# A nanobody against a putative Se/S carrier protein-like domain

The surface this nanobody covers is made of a helix, the strand that follows it near the C-terminus, and a few neighbouring loop and strand residues. It belongs to a putative Se/S carrier protein-like domain-containing protein from Bacillota, and the sequence here may be just one domain of that protein.

Target: MAIKRELKAVITFSTTTFSLEAERLCKNAMLPGRLIPTPAIISAGCGMAWCTSPENTEDIIKMLQKENIPFQGITELMI

Starting nanobody: QVQLQESGGGLVQPGGSLRLSCAASGDISRFTIMGWYRQSPGKQRELVATIFRRSGADHVYSVKGRFTISRENAKNAWYLQMNSLKPEDTGVYYCHAVLRLREGSWGQGTQVTVSS

The predicted pose of the binder on its target:
């Protein structure tokens, strides 16, 4: 069975606390996504990152800004 | 692989301004993400500002209101305007880009030092 990769937005955080808060806020706001182990190709951030479809990126970033949750970086990867 | 080159770094006094430039080897109108990160000594690289494109529109994010990102497709470049600089802004600044369905690329970095 082949595993199909898709283009995902990956948002990384400097601490686990920020990644967990981001997850809590996204779930409360019904914003799609999940925490994943930070992909090895991303050489910075804590061990957990938020993975979502690219079309959700703007809404999530706006929410994180509104709630003063800093994030370390954002990129797109095939996952 | 897209090649990226930063310029515009240097030494500046607190309260000063700098404008960083990132020149790309490819057509930046095709990029989905264009950004700036910084790395202070002993710390991890962190996002400063980014433009991401979706549905033909640009969406801009900046961590600090003192920093503004912009792009200029005709010159295949994007910029970071840094105003009211503080000593904590000292670090190596890297540009970052993602070309449609590909993993991101990084520049070599340019040093910014804010000191009297």
């Amino acid at each position: 069975m082949a595993i199909k990769r898709e283009l995902k937005a990956v948002i990384t955080f400097s601490t686990t606390t920020f990644s967990l808060e981001a997850e809590r806020l996204c779930k409360n706001a019904m914003l799609p996504g999940r925490l994943i182990p930070t992909p090895a190709i991303i050489s910075a951030g804590c061990g957990m990152a938020w993975c979502t479809s690219p079309e959700n990126t703007e809404d999530i970033i706006k929410m994180l800004q509104k709630e003063n949750i800093p994030f370390q970086g954002i990129t797109e990867l095939m996952i | 692989q897209v090649q990226l080159q930063e310029s515009g770094g240097g030494l500046v006094q607190p309260g000063g301004s700098l404008r960083l430039s990132c020149a790309a080897s490819g057509d930046i109108s095709r990029f989905t993400i264009m950004g700036w990160y910084r790395q202070s000594p002993g710390k991890q690289r962190e996002l400063v500002a980014t433009i991401f494109r979706r549905s033909g529109a640009d969406h801009v994010y900046s961590v600090k209101g003192r920093f503004t990102i912009s792009r200029e497709n005709a010159k295949n470049a994007w910029y970071l305007q840094m105003n009211s600089l503080k000593p904590e802004d000292t670090g190596v600044y890297y540009c970052h880009a993602v070309l449609r369905l590909r993993e991101g690329s990084w520049g070599q970095g340019t040093q910014v030092t804010v000191s009297s």

Numbering runs sequentially along each chain and follows no antibody scheme. On the target, the helix carries the acidic E55 and E58, followed by I61, K62 and Q65. A loop containing P70 and F71 leads into the strand from Q72 to L77, and L7 and I41 also contribute to the surface. All structures and binding effects here are model predictions, and none should be taken as an experimental finding.

Each step edits the working design, the best one so far. We begin with the starting nanobody, which the model cannot place reliably on the target.

## 1. R54K

The binder's R54, in CDR2, has no assignable contacts at this stage. When R54K is introduced, predicted binding declines. Lysine keeps the positive charge, but the placement is still uncertain, so contacts offer no explanation. Arginine stays.

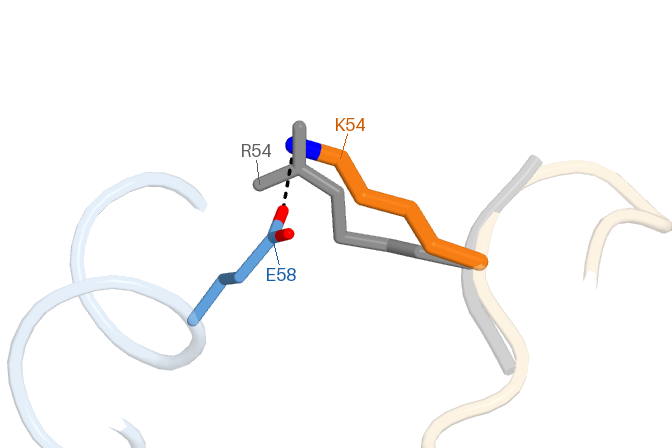
R54K near target E58, with the old binder laid onto the new pose, the old side chain gray, the new one orange and target residues blue. Throughout, dashed lines are the polar contacts of just the one model drawn; the text counts only contacts that most of the models share.

## 2. H96P and V98L

The binder's H96 and V98 sit at the start of CDR3, neither with a known partner yet. With H96P and V98L, the binder is expected to bind less tightly. It remains without a dependable position. Proline removes a backbone NH and could disturb the strand leading into the loop, but its effect cannot be separated from leucine's. Both edits are dropped.

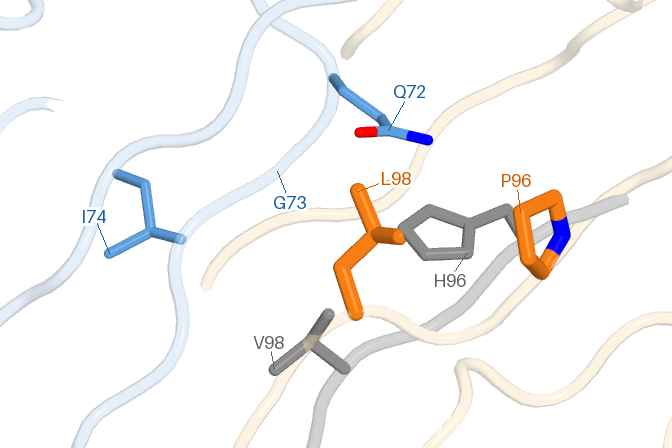
H96P and V98L near target Q72, G73 and I74, with the old binder laid onto the new pose.

## 3. E103V

The binder's E103 is an acidic CDR3 residue, also without defined contacts. The E103V variant has higher predicted affinity than the working design. The nanobody now settles into a definite position, with V103 against target I41. A small hydrophobic side chain probably suits that isoleucine better than a carboxylate, which is costly to take out of water. E103V is carried forward.

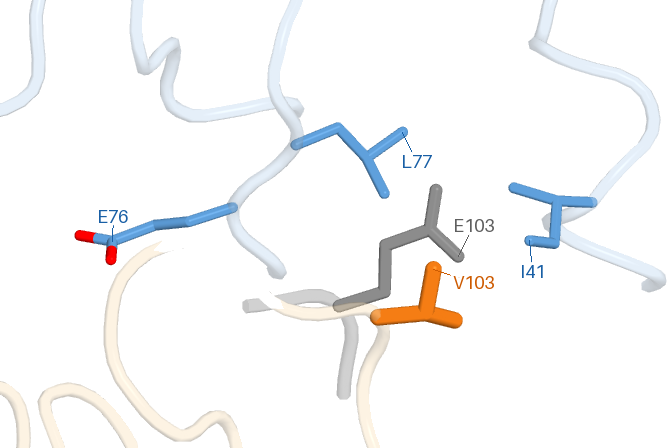
E103V with target I41, E76 and L77.

## 4. I33L

In CDR1, the binder's I33 rests against target T75 and E76. What I33L does to predicted binding is weaken it sharply. The model can no longer place the binder with confidence. The two side chains are isomers, so shape is the likely issue: isoleucine branches close to the backbone and may fit the target strand in a way leucine cannot. I33 stays.

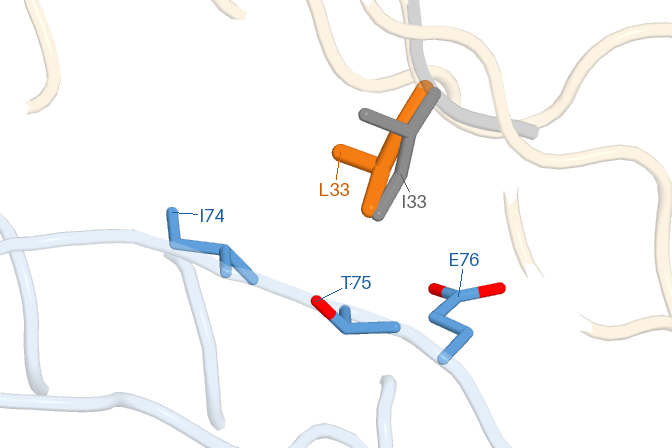
I33L with target I74, T75 and E76.

## 5. F52Y and V98N

The binder's F52, in CDR2, lies on the target helix at T57, E58 and I61, while its V98 grazes target T75 and E76. When F52Y and V98N are introduced, predicted binding falls steeply. No reliable arrangement remains. Each edit puts a polar group on a nonpolar side chain, and either could leave that group buried without a partner. Neither is kept.

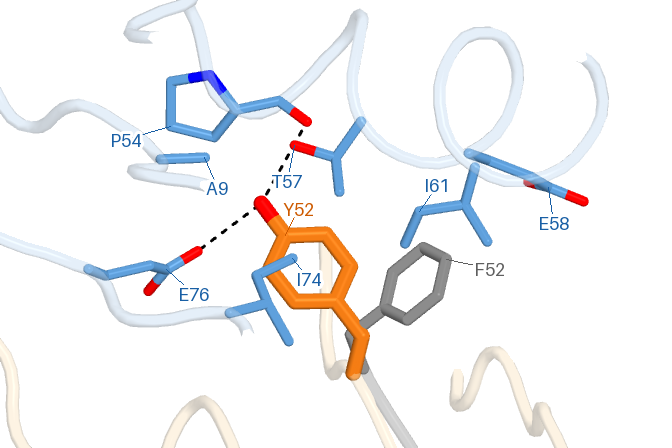
F52Y with target residues including T57, E58 and I61.

## 6. R54I

The binder's R54 now leans on target P54 and E55, at the start of the helix. With R54I, the binder is expected to bind far less tightly. Its position becomes uncertain again. A short, branched hydrocarbon probably makes a poor neighbour for target E55 and E58, where arginine offers both reach and positive charge. The edit is discarded.

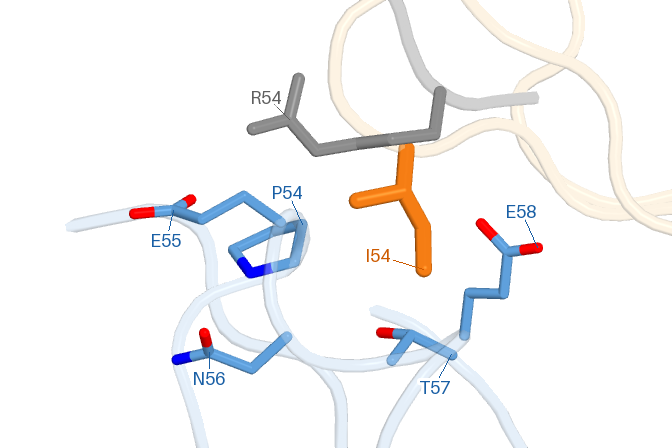
R54I near target P54, E55 and E58, with the variant laid onto the earlier design's pose.

## 7. I33M and L101I

The binder's I33 contacts target T75 and E76, and its L101, in CDR3, contacts target L7 and M78. The variant with I33M and L101I has much lower predicted affinity than the working design. It cannot be placed with any certainty. Both edits preserve hydrophobicity, which points to shape. Losing the branch at binder position 33 would echo step 4, though L101I may contribute as well. Both are set aside.

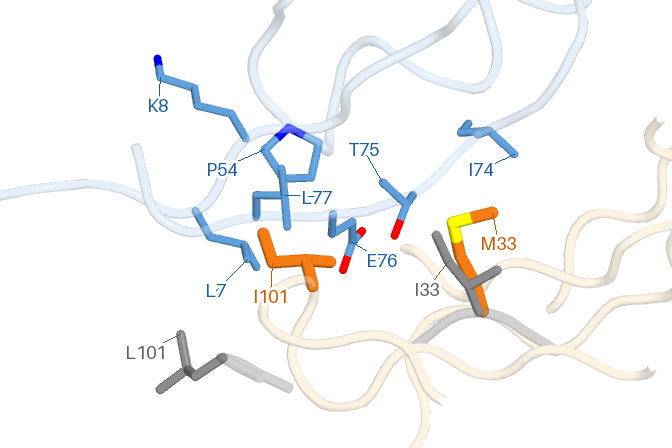
I33M and L101I near target L7, T75 and E76, with the variant laid onto the earlier design's pose.

## 8. V98I and L101A

The binder's V98 makes only light contact with target T75 and E76, while L101 sits against target L7 and M78. What V98I and L101A do to predicted binding is weaken it greatly. The defined complex is lost. The extra carbon at binder position 98 might crowd the strand, or alanine might give up leucine's packing with nothing in return. The working design is unchanged.

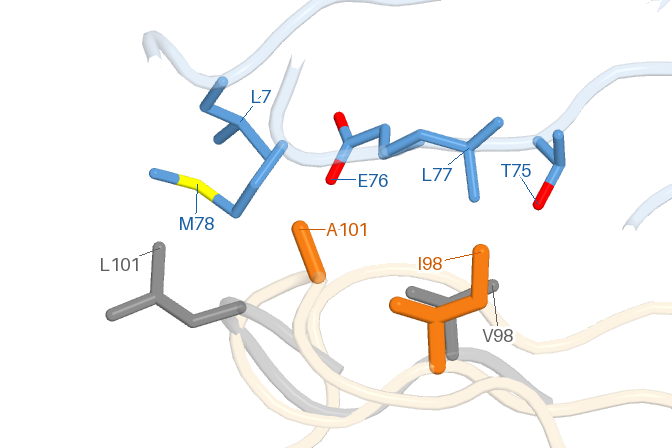
V98I and L101A with target L7, T75, E76 and M78.

## 9. T32S and L101G

The binder's T32, in CDR1, hydrogen-bonds to target E76, and L101 still rests on target L7 and M78. When T32S and L101G are introduced, predicted binding improves.

S32 keeps the hydrogen bond, and G101 now bonds to target E76 backbone to backbone. The whole binder shifts: its framework residues Y37 and Q44 meet target F71 and P70 respectively, and its R54 forms a salt bridge with target E58. Meanwhile, binder I33 leaves target T75 and E76, and Y37 leaves target G73. Glycine's flexibility may let CDR3 pair with the strand in a way alanine could not, although serine may share the credit. Both edits are carried forward.

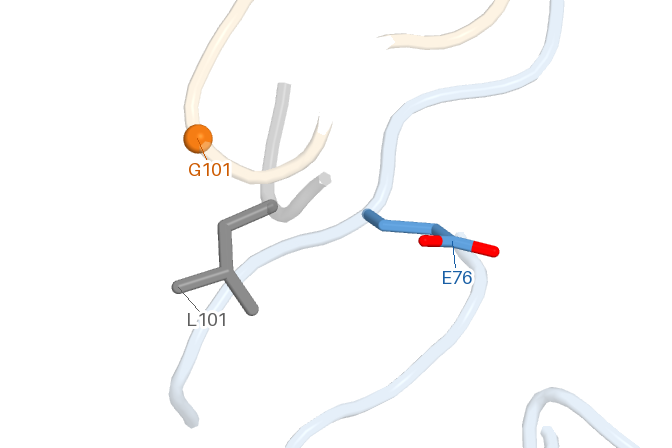
L101G with target E76, with the old binder laid onto the new pose.

## 10. V98I and G101R

After the shift, the binder's V98 nestles against target I74 and E76, and G101 has its main-chain bond to E76. With V98I and G101R, the binder is expected to bind much less tightly. The model finds no convincing placement. Arginine may prevent the backbone geometry that glycine allows, but V98I was also present in the large loss at step 8, so either could be responsible. Neither is retained.

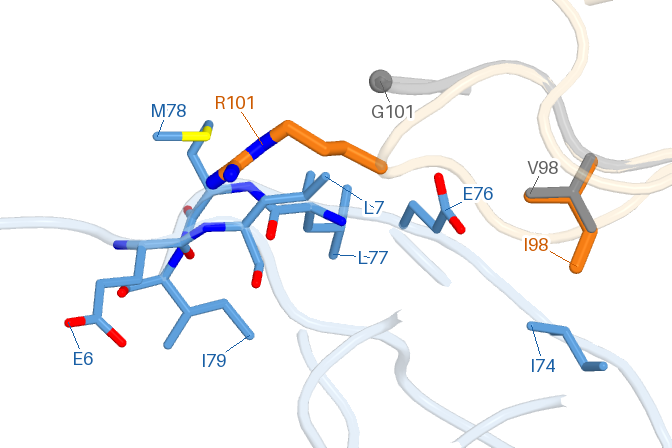
V98I and G101R near target L7, I74 and E76, with the variant laid onto the earlier design's pose.

## 11. G104T

The binder's G104, in CDR3, uses its backbone to hydrogen-bond with the backbone of target I74 and with T75. The G104T variant has lower predicted affinity than the working design. Threonine only brushes target I74, and both bonds disappear. Its branched side chain probably keeps the main chain from approaching the strand as closely. Glycine stays.

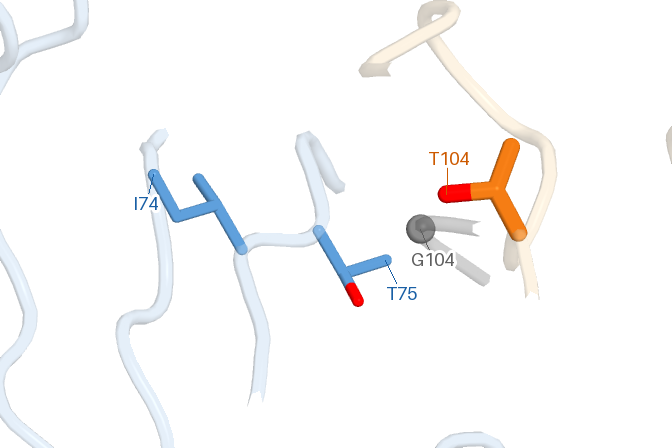
G104T with target I74 and T75.

## 12. S32Y

The binder's S32 hydrogen-bonds to target E76. What S32Y does to predicted binding is weaken it severely. The binder no longer has a trustworthy position. Threonine and serine both hold a hydroxyl near the backbone, whereas tyrosine carries it beyond a ring that probably does not fit here. S32 stays.

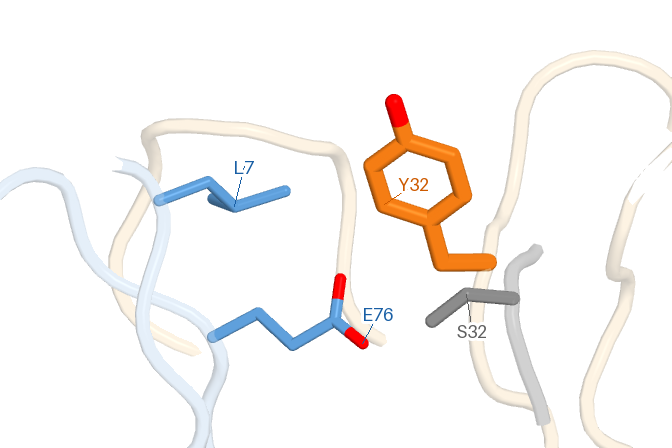
S32Y with target L7 and E76.

## 13. R54K

The edit from step 1 returns, with the binder's R54 now salt-bridged to target E58. When R54K is introduced here, predicted binding holds about steady. Lysine loses the bridge and only skims target E55. Given the result with isoleucine, a long, positive side chain near this acidic patch may matter more than the particular bridge, though step 1 shows that lysine is not equivalent in every background. R54 is retained.

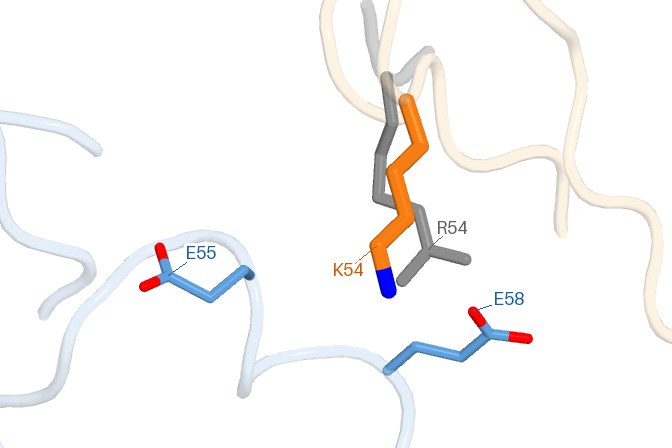
R54K with target E55 and E58.

## 14. V98Y and V103F

The binder's V98 lies against target I74 and E76, and its V103 against target I41. With V98Y and V103F, the binder is expected to bind far more weakly. No dependable complex emerges. Aromatic rings may be too bulky where CDR3 runs close to the target, though we cannot tell which position objects. Both valines stay.

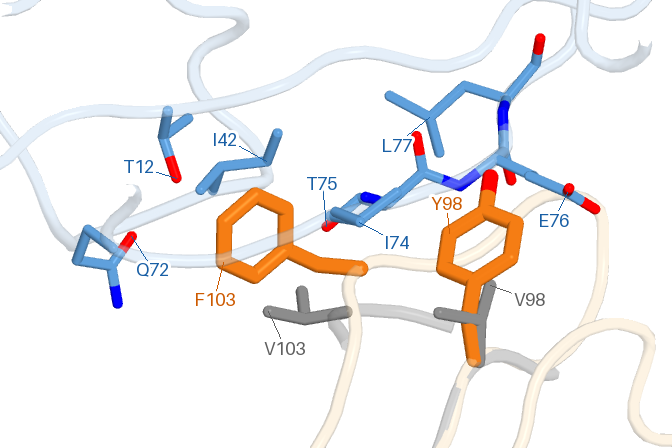
V98Y and V103F near target I74, T75 and E76, with the variant laid onto the earlier design's pose.

## 15. A57T and R102G

The binder's A57, in CDR2, has no persistent target contact, and its R102, in CDR3, lightly touches target T75 and E76. The variant with A57T and R102G has lower predicted affinity than the working design.

The new threonine also finds no steady partner, and G102 just reaches target E76. Binder R54 gains contact with target E55, but CDR3 loses the R100 salt bridge and G101 backbone bond to target E76, along with the G104 bond to target T75. Another glycine may loosen the loop, although A57T could also be responsible. Both edits are dropped.

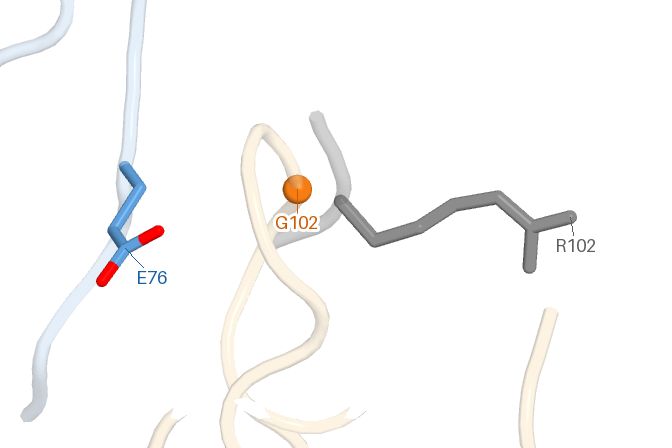
R102G with target E76.

## 16. R30S

The binder's R30, in CDR1, makes no lasting contact with the target. What R30S does to predicted binding is strengthen it. Serine makes no lasting contact either, but the interface adjusts. Binder Y61 meets target Q65, V98 meets target T75, and R102 gains a backbone-to-backbone bond with target E76. The R100 salt bridge to target E76 and the G104 bond to target T75 are lost. The effect appears indirect, and the contacts do not reveal how it arises. R30S is carried forward.

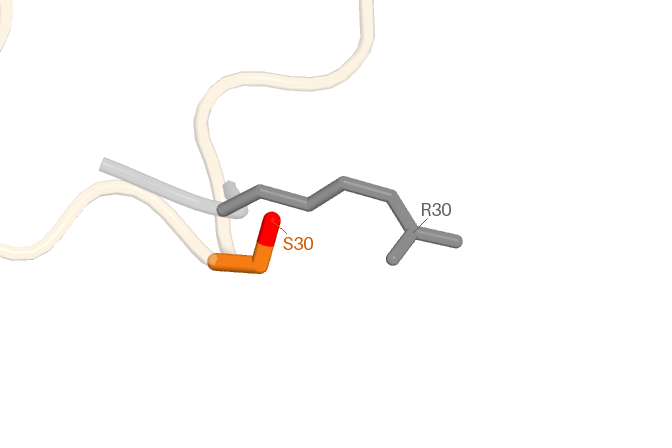
R30S, with no target residue close enough to be drawn.

## 17. G101F and V103E

The binder's G101 pairs with the backbone of target E76, and V103 sits on target I41. When G101F and V103E are introduced, predicted binding drops sharply. The placement is once more uncertain. Restoring glutamate undoes step 3 and plausibly accounts for some of the loss, while phenylalanine may obstruct the backbone pairing. Neither edit is kept.

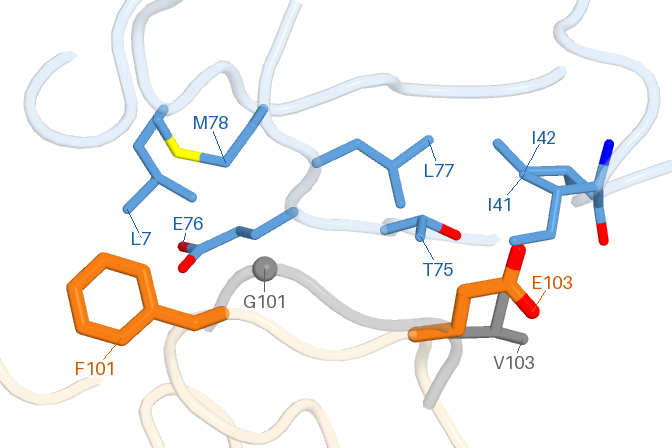
G101F and V103E near target L7, I41 and E76, with the variant laid onto the earlier design's pose.

## 18. A57T

A57T now comes alone, at a binder position that still has no steady target contact. With A57T, the binder is expected to bind less tightly. Threonine gains no partner, while binder H59, Y61 and V98 lose their packing against target E58, Q65 and T75, respectively. The branched side chain may alter how CDR2 sits. It could therefore have contributed to the decline in step 15, and alanine stays.

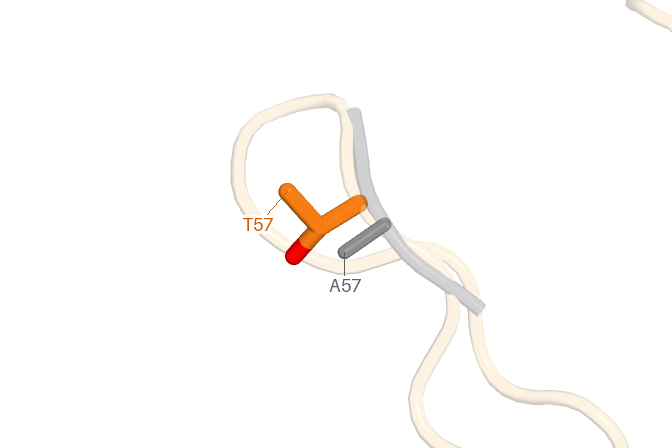
A57T, with no target residue close enough to be drawn.

## The resulting design

The best design overall comes from step 16 and carries R30S, T32S, L101G and E103V. It is predicted to bind far better than the starting nanobody, and its modelled interface is well defined.

Final nanobody: QVQLQESGGGLVQPGGSLRLSCAASGDISSFSIMGWYRQSPGKQRELVATIFRRSGADHVYSVKGRFTISRENAKNAWYLQMNSLKPEDTGVYYCHAVLRGRVGSWGQGTQVTVSS

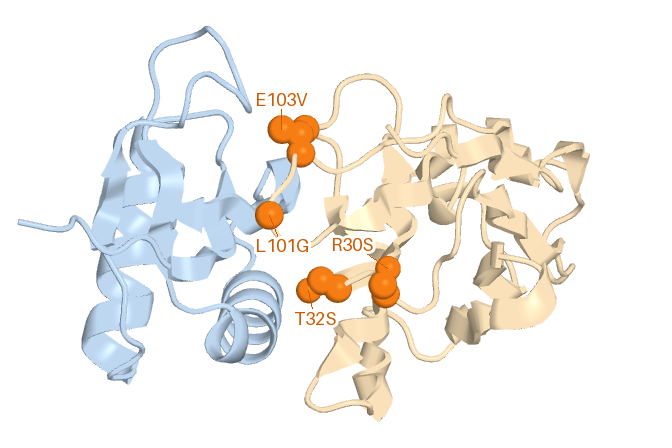
The whole final complex, with the target pale blue, the binder pale orange and the side chains that differ from the start as orange spheres.

## What this target wants from a binder

Along the target strand, the predictions favor a close-fitting CDR3 and small side chains nearby. Target E76 is the hub, hydrogen-bonding to binder S32 and to the backbones of G101 and R102. Binder V98 covers target I74 to E76, I33 meets I74, and R100 rests on L7. A small hydrophobic residue at binder position 103 suits target I41. The preferred choices are a small hydroxyl side chain at 32, isoleucine at 33 and glycine at 104. Valine at 98 and glycine at 101 also look favorable, but these positions were only ever changed alongside others.

On the helix, the models favor a long, positive side chain at binder position 54, facing target E55 and E58. Binder F52 lies across target T57, E58 and I61, and H59 hydrogen-bonds to E58. The framework extends the interface: Y37, L47, Y61 and V63 together cover target K62, Q65 and F71, while Q44 and R45 hydrogen-bond to target S14 and the Q72 backbone, respectively.

The predictions disfavor an acid beside target I41, a branched hydrophobic residue at binder position 54, tyrosine at 32, threonine at 104 and, less certainly, added bulk at 98, 101 or 103. Even binder positions without steady contacts count, with serine favored over arginine at 30 and alanine over threonine at 57.